# Side-chain substitutions in a minibinder for THEM4

Our target is the acyl-coenzyme A thioesterase THEM4 from Streptomyces.

Target sequence: MTPTADGLVGHCTLGIAHEGPPGYGHGGMSAMLLDELMGRACAAAGTPGLTVSLQMRYHRPVPLEKPLRILVRVTGTDDRKIFVSGSITTQTDPDANLVTADGVFIAPDPHRTRTLFPGLQAER

Starting minibinder: SSFFFDEDGNQIEIEVTLNIEIKDGALVANIEAKYVEDGKTLGRVKMAVRPVGKGFRPEILESDEPSPLRELLEMQAYYLQVRLLRYLRDLLQ

Backbone model:
């Protein structure tokens, strides 16, 4: 078993309801899709985590009504940090990145979480 | 000139950085968008999404690029408000 890197592939098509710039997808949708799939990649690798940072580069606009391909991969770990990369392309041109991203996720520690967020208590 | 190209046809990219941190016992998201050409920043907008009452509100911290970049961040900040509420719920598990 090789626990070094895990990848996931997502497929979707953005409709007009997701329009940002005229004719193109909403930039926030790209961030949400990448963050969600990156989180799933962390969980699939056995290290579920919460987003701490996400750096995105929008190279080209994301078209509406075109099948998209979203790739994410865990690239490494360091202590409780999980490093993940991601990209969005069209399915017909998978070598031309529209959006690329690098994320850092952190594996939660319930003891440490309660110390850092004393006001975050489940009541009743 | 187009959203991703300058007057000479050179490609301009948009870089967005999101950081979620704990500041003074509260969960805060910081987001910055930049227009970048050949490694040079042409303009930027900084925004923070901070707790206000029982929710979160976005606040522009710096802006030297007026409309399209700010609009992009404001739309992202809307989704971040929902994201931060989910984040808090998950931390309480």
């Amino acid at each position: 078993m090789t626990p070094t890197a895990d990848g996931l592939v997502g497929h979707c098509t953005l409709g007009i309801a997701h329009e940002g710039p005229p004719g193109y997808g909403h930039g926030g949708m790209s961030a949400m899709l990448l963050d969600e799939l990156m989180g799933r990649a962390c969980a699939a690798a056995g290290t579920p985590g919460l987003t701490v940072s996400l750096q995105m580069r929008y190279h080209r606009p994301v078209p509406l009504e075109k099948p998209l391909r979203i790739l994410v991969r865990v690239t490494g770990t360091d202590d409780r940090k999980i490093f993940v990369s991601g990209s969005i392309t069209t399915q017909t041109d998978p070598d031309a990145n529209l959006v690329t991203a690098d994320g850092v996720f952190i594996a939660p520690d319930p003891h440490r979480t309660r110390t850092l967020f004393p006001g975050l208590q489940a009541e009743r | 000139s187009s959203f991703f190209f300058d007057e000479d046809g050179n490609q301009i990219e948009i870089e967005v950085t999101l950081n979620i941190e704990i500041k003074d016992g509260a969960l805060v998201a910081n987001i910055e968008a930049k227009y970048v050409e050949d490694g040079k920043t042409l303009g930027r907008v900084k925004m923070a999404v901070r707790p206000v009452g029982k929710g979160f509100r976005p606040e522009i911290l710096e802006s030297d690029e007026p409309s399209p970049l700010r609009e992009l961040l404001e739309m992202q900040a809307y989704y971040l408000q929902v994201r931060l509420l989910r984040y808090l719920r998950d931390l309480l598990q």

Every structure and binding outcome here is a computed prediction, with no affinity measurement behind it.

## Asparagine 19 to tyrosine

If we change the binder's asparagine 19 to tyrosine, predicted binding stays about flat. Asn19, on the first strand, only grazes the target's Val52 and Ser53. The larger tyrosine ring rests against Ser53, but covering a small polar side chain apparently adds little. The starting sequence remains our working design.

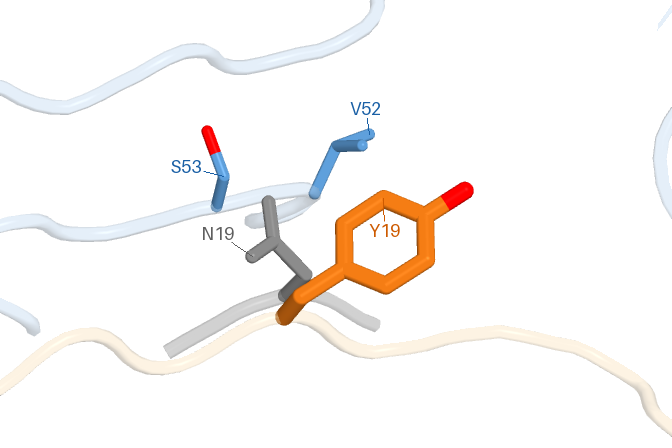
Asparagine 19 to tyrosine beside the target's Val52 and Ser53, with the old side chain gray, the new one orange and target residues blue. In every panel, a dashed line is a polar contact in that particular model; the text counts only contacts that most of the models share.

## Leucine 80 to isoleucine

Leucine 80 to isoleucine, placed in the working design, shifts predicted binding favorably. This position lies in the binder's helix, and neither side chain keeps a consistent hold on the target, so the contacts don't explain the gain. Isoleucine branches closer to the backbone and may change how the helix settles. We carry Ile80 forward.

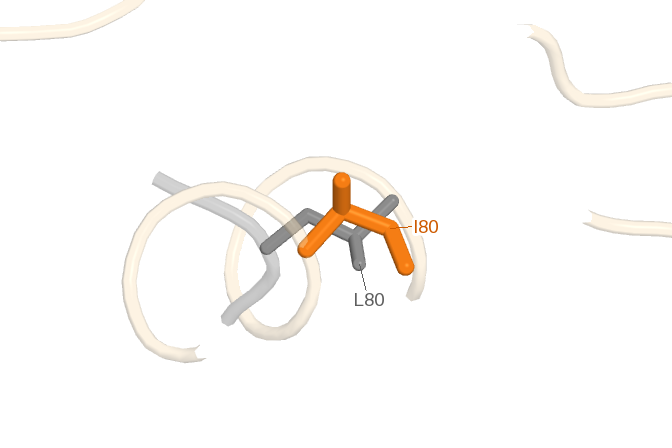
Leucine 80 to isoleucine, with no target residue near enough to show.

## Glutamate 13 to aspartate

Changing glutamate 13 to aspartate lowers the binder's computed affinity. From its loop, Glu13 both hydrogen-bonds to the target's His59 and lies against it. Aspartate, one carbon shorter, keeps the bond but gives up the packing. It also forms a salt bridge with target Arg57, while the binder's Glu15 gains a hydrogen bond to target Gln55. Those additions seem not to make up for the shorter reach, and we keep glutamate.

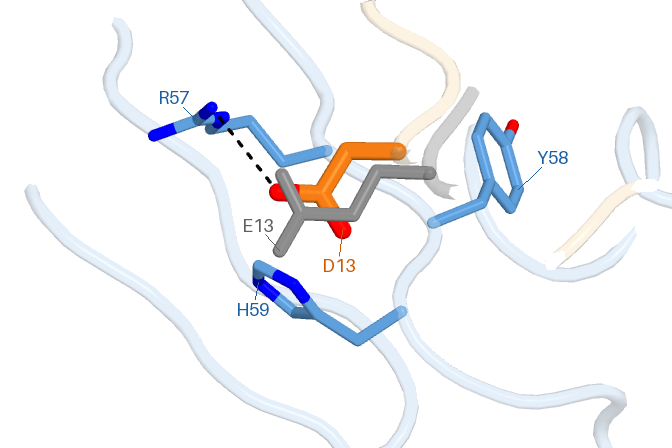
Glutamate 13 to aspartate, with the target's Arg57, Tyr58 and His59.

## Phenylalanine 4 to valine

Under the substitution of phenylalanine 4 to valine, modelled affinity holds steady. The ring of this loop residue leans on the target's Tyr58, Arg60 and Pro61, and valine maintains none of that. However, the binder's Gln11 picks up contact with target Arg60 and a hydrogen bond to the Tyr58 backbone, which may compensate. Phe4 stays in the working design.

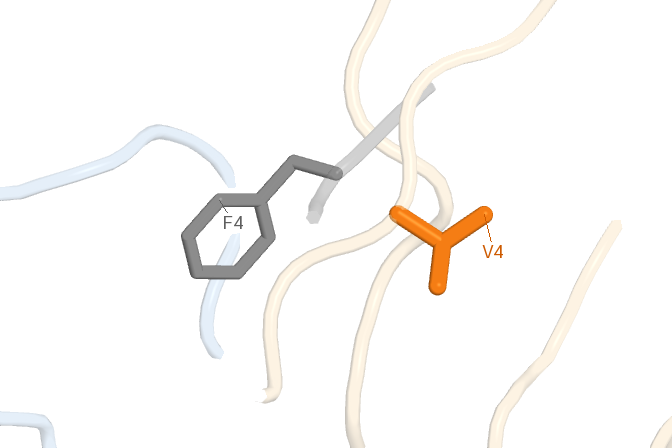
Phenylalanine 4 to valine, with the old binder overlaid on the new pose and no target residue close enough to draw.

## Glutamine 11 to serine

If we shorten glutamine 11 to serine, binding is predicted to go down. Gln11 reaches from a binder loop to hydrogen-bond with the backbone of the target's His59. Serine is polar too, but it only brushes that residue, so length probably matters here. Farther off, the binder's Leu92 also loses contact with target Leu120. We retain glutamine.

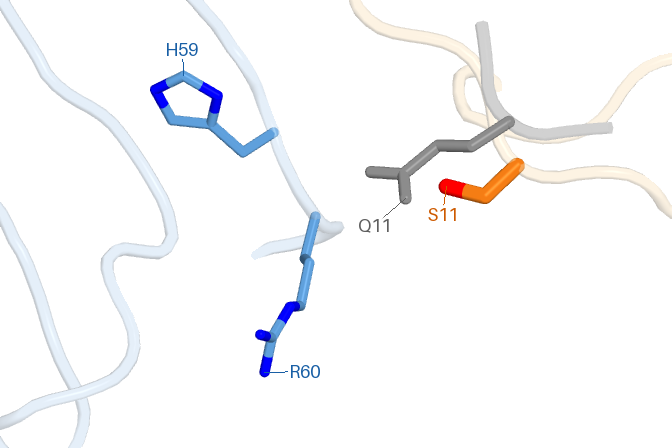
Glutamine 11 to serine, near the target's His59 and Arg60.

## Arginine 86 to leucine

Arginine 86 to leucine shifts the working design's predicted binding unfavorably. On the binder's helix, Arg86 forms a salt bridge with the target's Glu36, and an uncharged leucine has nothing to offer that carboxylate. The lost charge pair is a plausible cause, though the hydrogen bond from binder Gln11 to target His59 disappears as well. Arginine stays.

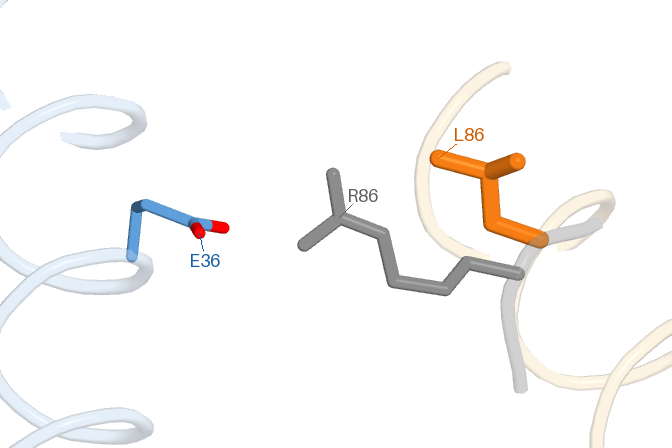
Arginine 86 to leucine, shown with the target's Glu36.

## Glutamine 76 to asparagine

Introducing the substitution of glutamine 76 to asparagine lowers expected affinity. Gln76 extends from the binder's helix to hydrogen-bond with the target's Tyr58. Asparagine carries the same amide on a shorter stem and makes only glancing contact with target Gly27, Gly28, Ala31 and Tyr58. The amide seems to fall short of its partner, and we keep glutamine.

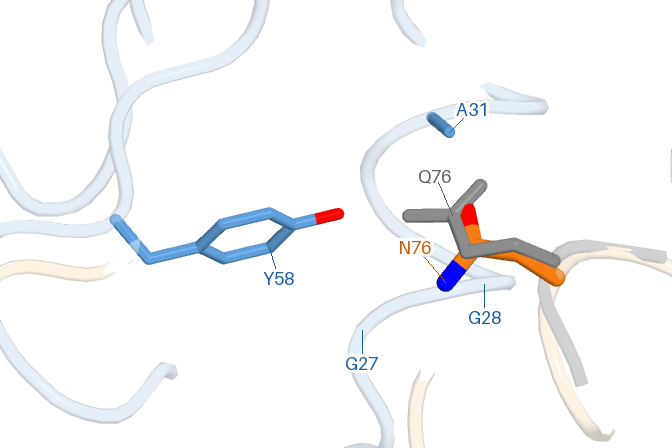
Glutamine 76 to asparagine, among the target's Gly27, Gly28, Ala31 and Tyr58.

## Glutamate 15 to lysine

With glutamate 15 changed to lysine, predicted affinity drops sharply. Glu15, on the binder's first strand, lies against the target's Arg57 and forms a salt bridge with it. Lysine reverses the charge, so repulsion from that arginine is the natural suspect. This variant has no reliably predicted binding arrangement, though, and we can't say what the lysine touches. Glutamate remains.

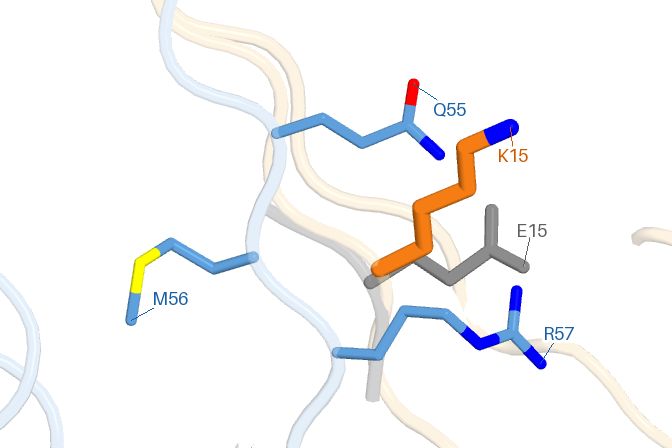
Glutamate 15 to lysine, with the target's Gln55, Met56 and Arg57.

## Arginine 70 to leucine

If we switch arginine 70 to leucine, computed binding stays roughly level. Neither residue at this helix position makes lasting contact with the target, which may be why the charge is dispensable. A salt bridge appears between binder Glu13 and target Arg57 without an evident benefit. The working design is unchanged.

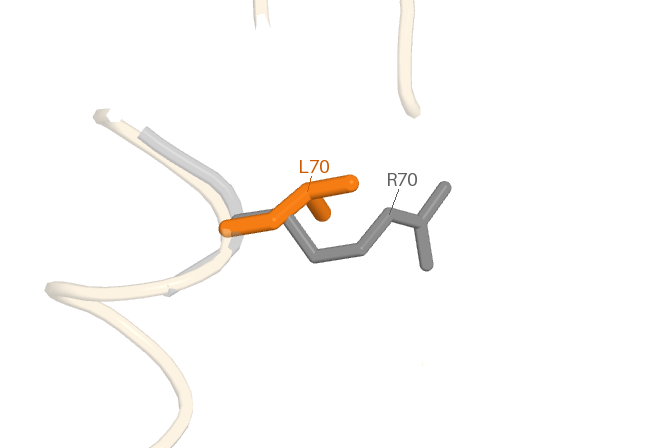
Arginine 70 to leucine, with no target residue within drawing range.

## Arginine 83 to lysine

Arginine 83 to lysine, placed in the working design, leaves predicted binding about where it was. From the binder's helix, Arg83 forms a salt bridge with the target's Asp35 and a hydrogen bond with its Thr51. Lysine, also long and positively charged, reproduces both, which fits the outcome. We stay with arginine.

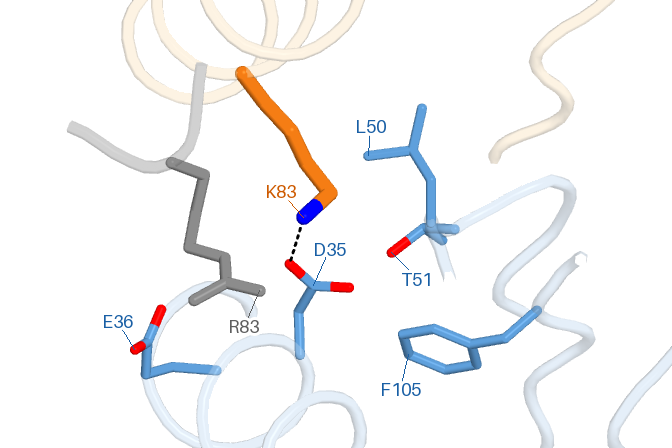
Arginine 83 to lysine, with the target's Asp35, Glu36, Leu50, Thr51 and Phe105.

## Arginine 83 to leucine

Changing arginine 83 to leucine also preserves the binder's modelled affinity. Now the salt bridge and hydrogen bond are both gone, and leucine scarcely reaches the target's Asp35. Positive charge therefore looks optional here. Perhaps the polar contacts only just repay the cost of stripping water from the charged groups. Arg83 again stays.

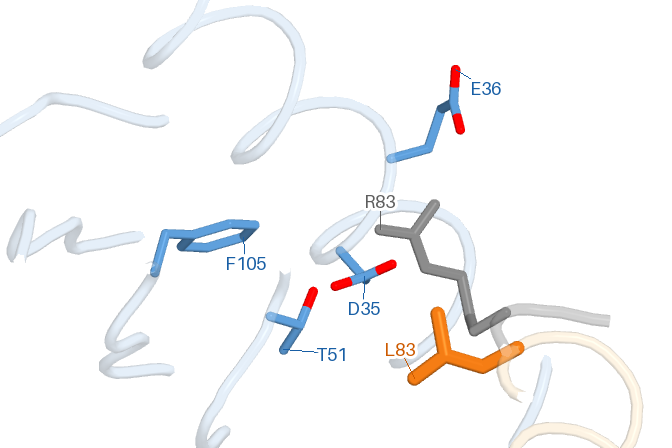
Arginine 83 to leucine, with the target's Asp35, Glu36, Thr51 and Phe105.

## Leucine 18 to phenylalanine

Under the substitution of leucine 18 to phenylalanine, predicted affinity goes down. Leu18, on the binder's first strand, nestles against the target's Leu54 and shares a backbone hydrogen bond with it. Phenylalanine keeps both interactions and also touches target Ser53. Over on the helix, however, binder Arg86 loses its salt bridge to target Glu36, and binder Arg83 no longer presses against target Asp35. The bulkier ring may disturb how the helix sits, and we keep leucine.

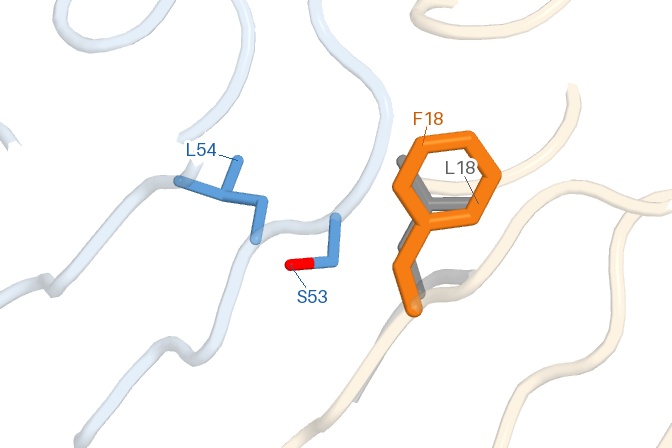
Leucine 18 to phenylalanine, beside the target's Ser53 and Leu54.

## Leucine 88 to glycine

If we cut leucine 88 to glycine, binding is expected to weaken. Leu88 makes a hydrophobic contact from the binder's helix to the target's Leu120. Glycine has no side chain to supply that contact, and its flexibility tends to destabilize helices. Either effect could contribute. Leucine remains in the working design.

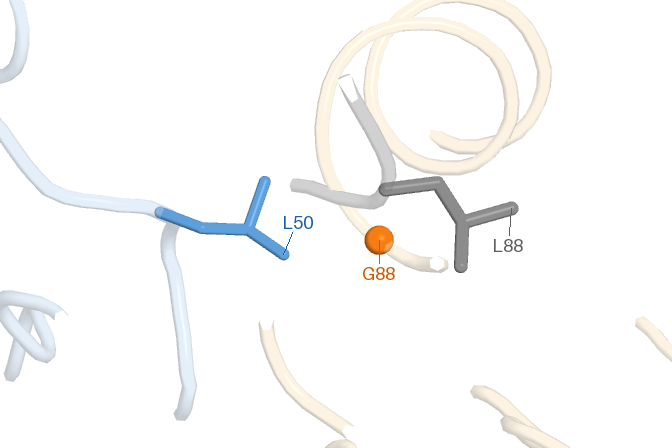
Leucine 88 to glycine near the target's Leu50, with the old binder overlaid on the new pose.

## Tyrosine 35 to arginine

Tyrosine 35 to arginine gives the working design a large favorable shift in predicted binding. Neither side chain, on the binder's second strand, engages the target consistently, but the binder as a whole changes position. Its Phe3 now meets target Tyr58, and its Phe5 and Gln11 meet target Pro61. Meanwhile its Ile14, Glu15 and Val16 give up packing against target Tyr58, Arg57 and Met56, respectively. The benefit is presumably indirect, through this new fit, although the contacts don't tell us why arginine brings it about. We carry Arg35 forward alongside Ile80.

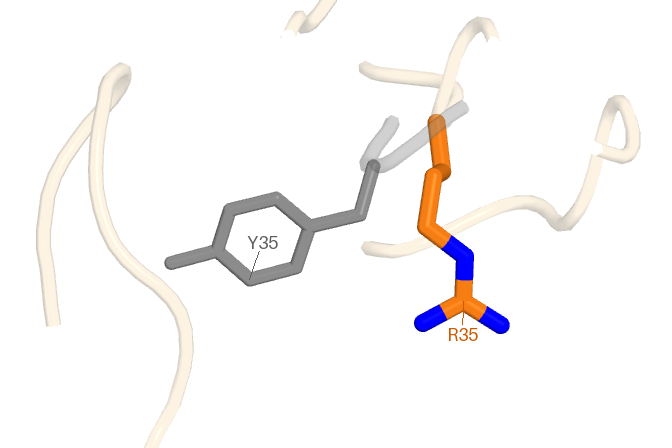
Tyrosine 35 to arginine, with no target residue close enough to appear.

## Leucine 72 to methionine

Introducing the substitution of leucine 72 to methionine keeps computed affinity much the same. Leu72, in the binder's helix, rests on the target's His26, and the more flexible methionine also reaches the neighboring Gly27. Elsewhere, binder Ile14 takes over from Phe3 against target Tyr58. Either hydrophobic side chain seems to serve, and we keep leucine.

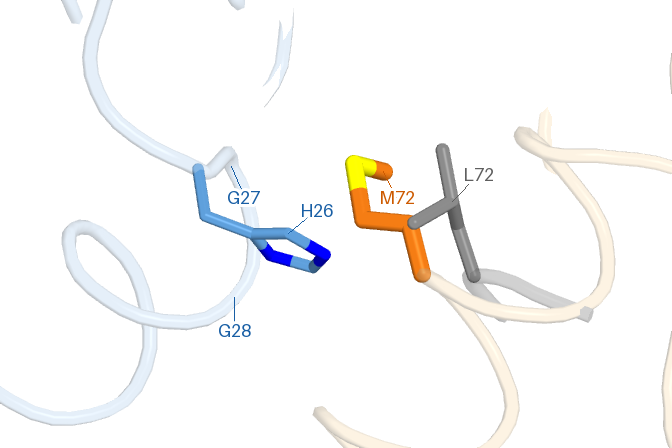
Leucine 72 to methionine, with the target's His26, Gly27 and Gly28.

## Leucine 84 to asparagine

With leucine 84 changed to asparagine, predicted affinity goes up. Leu84, on the binder's helix, lies against the target's Leu50 and Thr51. Asparagine still touches Leu50 and adds a hydrogen bond to the Thr51 backbone, which leucine's side chain cannot make.

The neighbors adjust too. Binder Ile80 now touches target Thr51, while binder Arg83 loses its hydrogen bond to that threonine and gains a salt bridge with target Glu36. Satisfying a backbone polar group plausibly helps, together with these adjustments. Asn84 joins the working design.

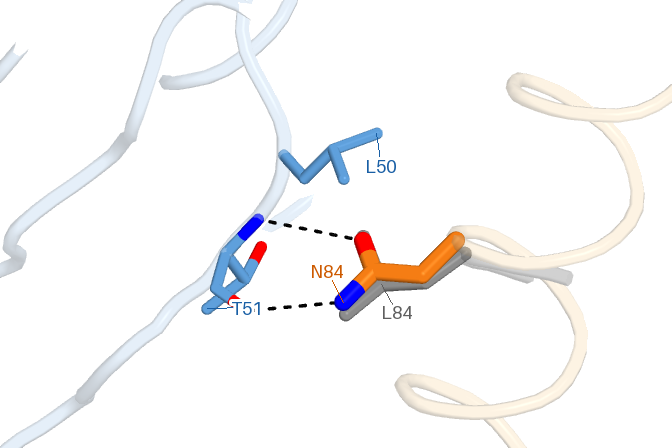
Leucine 84 to asparagine, beside the target's Leu50 and Thr51.

## Tyrosine 79 to phenylalanine

If we convert tyrosine 79 to phenylalanine, modelled binding stays essentially flat. Both rings extend from the binder's helix onto the target's Met32, a common pairing of an aromatic group with methionine. The hydroxyl apparently contributes little. We retain Tyr79.

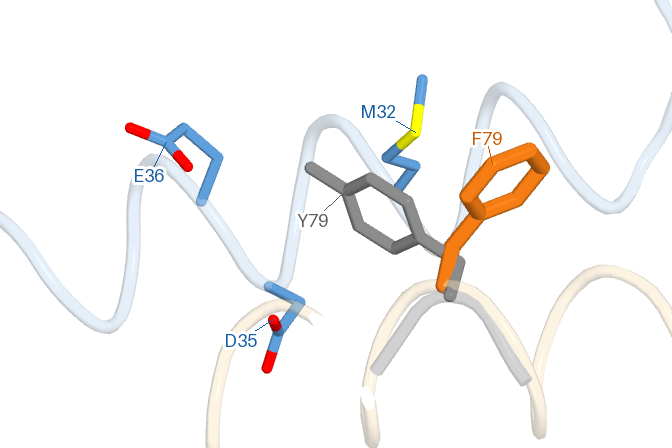
Tyrosine 79 to phenylalanine, with the target's Met32, Asp35 and Glu36.

## Leucine 91 to alanine

Leucine 91 to alanine, placed in the working design, leaves predicted binding about unchanged. Near the end of the binder's helix, Leu91 touches the target's Pro108 and Pro110, and the small alanine loses both. New packing of binder Asn84 against target Thr51, and of binder Tyr87 against target Pro48, may offset the loss. Leucine stays.

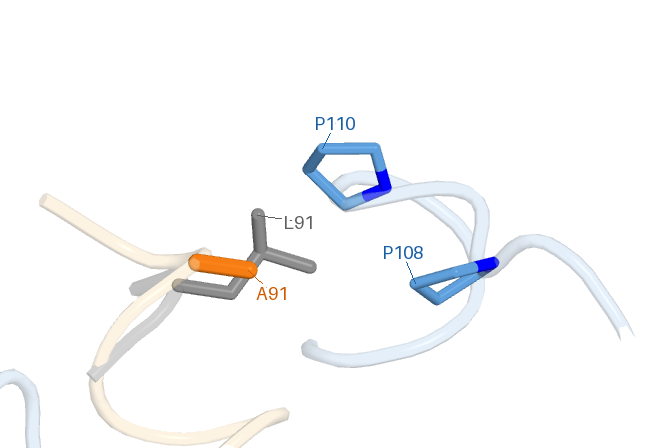
Leucine 91 to alanine, near the target's Pro108 and Pro110.

## The final design and what the target wants

The best design in this series combines leucine 80 to isoleucine, tyrosine 35 to arginine and leucine 84 to asparagine. Its predicted binding ranks far above that of the start, and its interface is modelled with confidence.

Final sequence: SSFFFDEDGNQIEIEVTLNIEIKDGALVANIEAKRVEDGKTLGRVKMAVRPVGKGFRPEILESDEPSPLRELLEMQAYYIQVRNLRYLRDLLQ

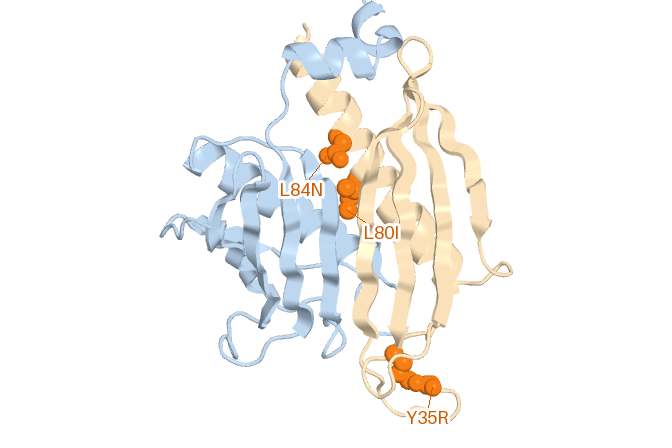
The whole final complex, with the target pale blue, the binder pale orange and the side chains that differ from the start as orange spheres.

So what do the predictions favor? The foundation is strand pairing: the binder's Ile14, Val16, Leu18 and Ile20 make backbone hydrogen bonds with the target's Tyr58, Met56, Leu54 and Val52. Along that strand, they favor a negative charge at binder position 15, facing target Arg57, and leucine over the bulkier phenylalanine at 18.

Around the strand, they favor polar side chains with enough reach. That means glutamine at binder position 11 and glutamate at 13 for target His59, and glutamine over asparagine at 76. They also prefer arginine to leucine at binder position 86, although in the final model it is binder Arg83 that pairs with target Glu36.

On the binder's helix, the predictions favor asparagine at 84, bonded to the backbone of target Thr51, and leucine at 88, which ends up against target Leu50, Pro108, Thr113 and Phe117. Either aromatic ring tested at 79 suits target Met32. Binder positions 4, 19, 70, 72, 83 and 91 tolerate the substitutions tried, each taken singly. Positions without direct contact deserve attention too, since the binder's Arg35 and Ile80 each improve predicted binding without holding the target when introduced.

The changes to avoid, on these predictions, are shortening the binder's polar side chains at 11, 13 and 76, adding bulk at 18, putting leucine at 86 or glycine at 88, and above all placing a positive charge at 15, opposite the target's Arg57.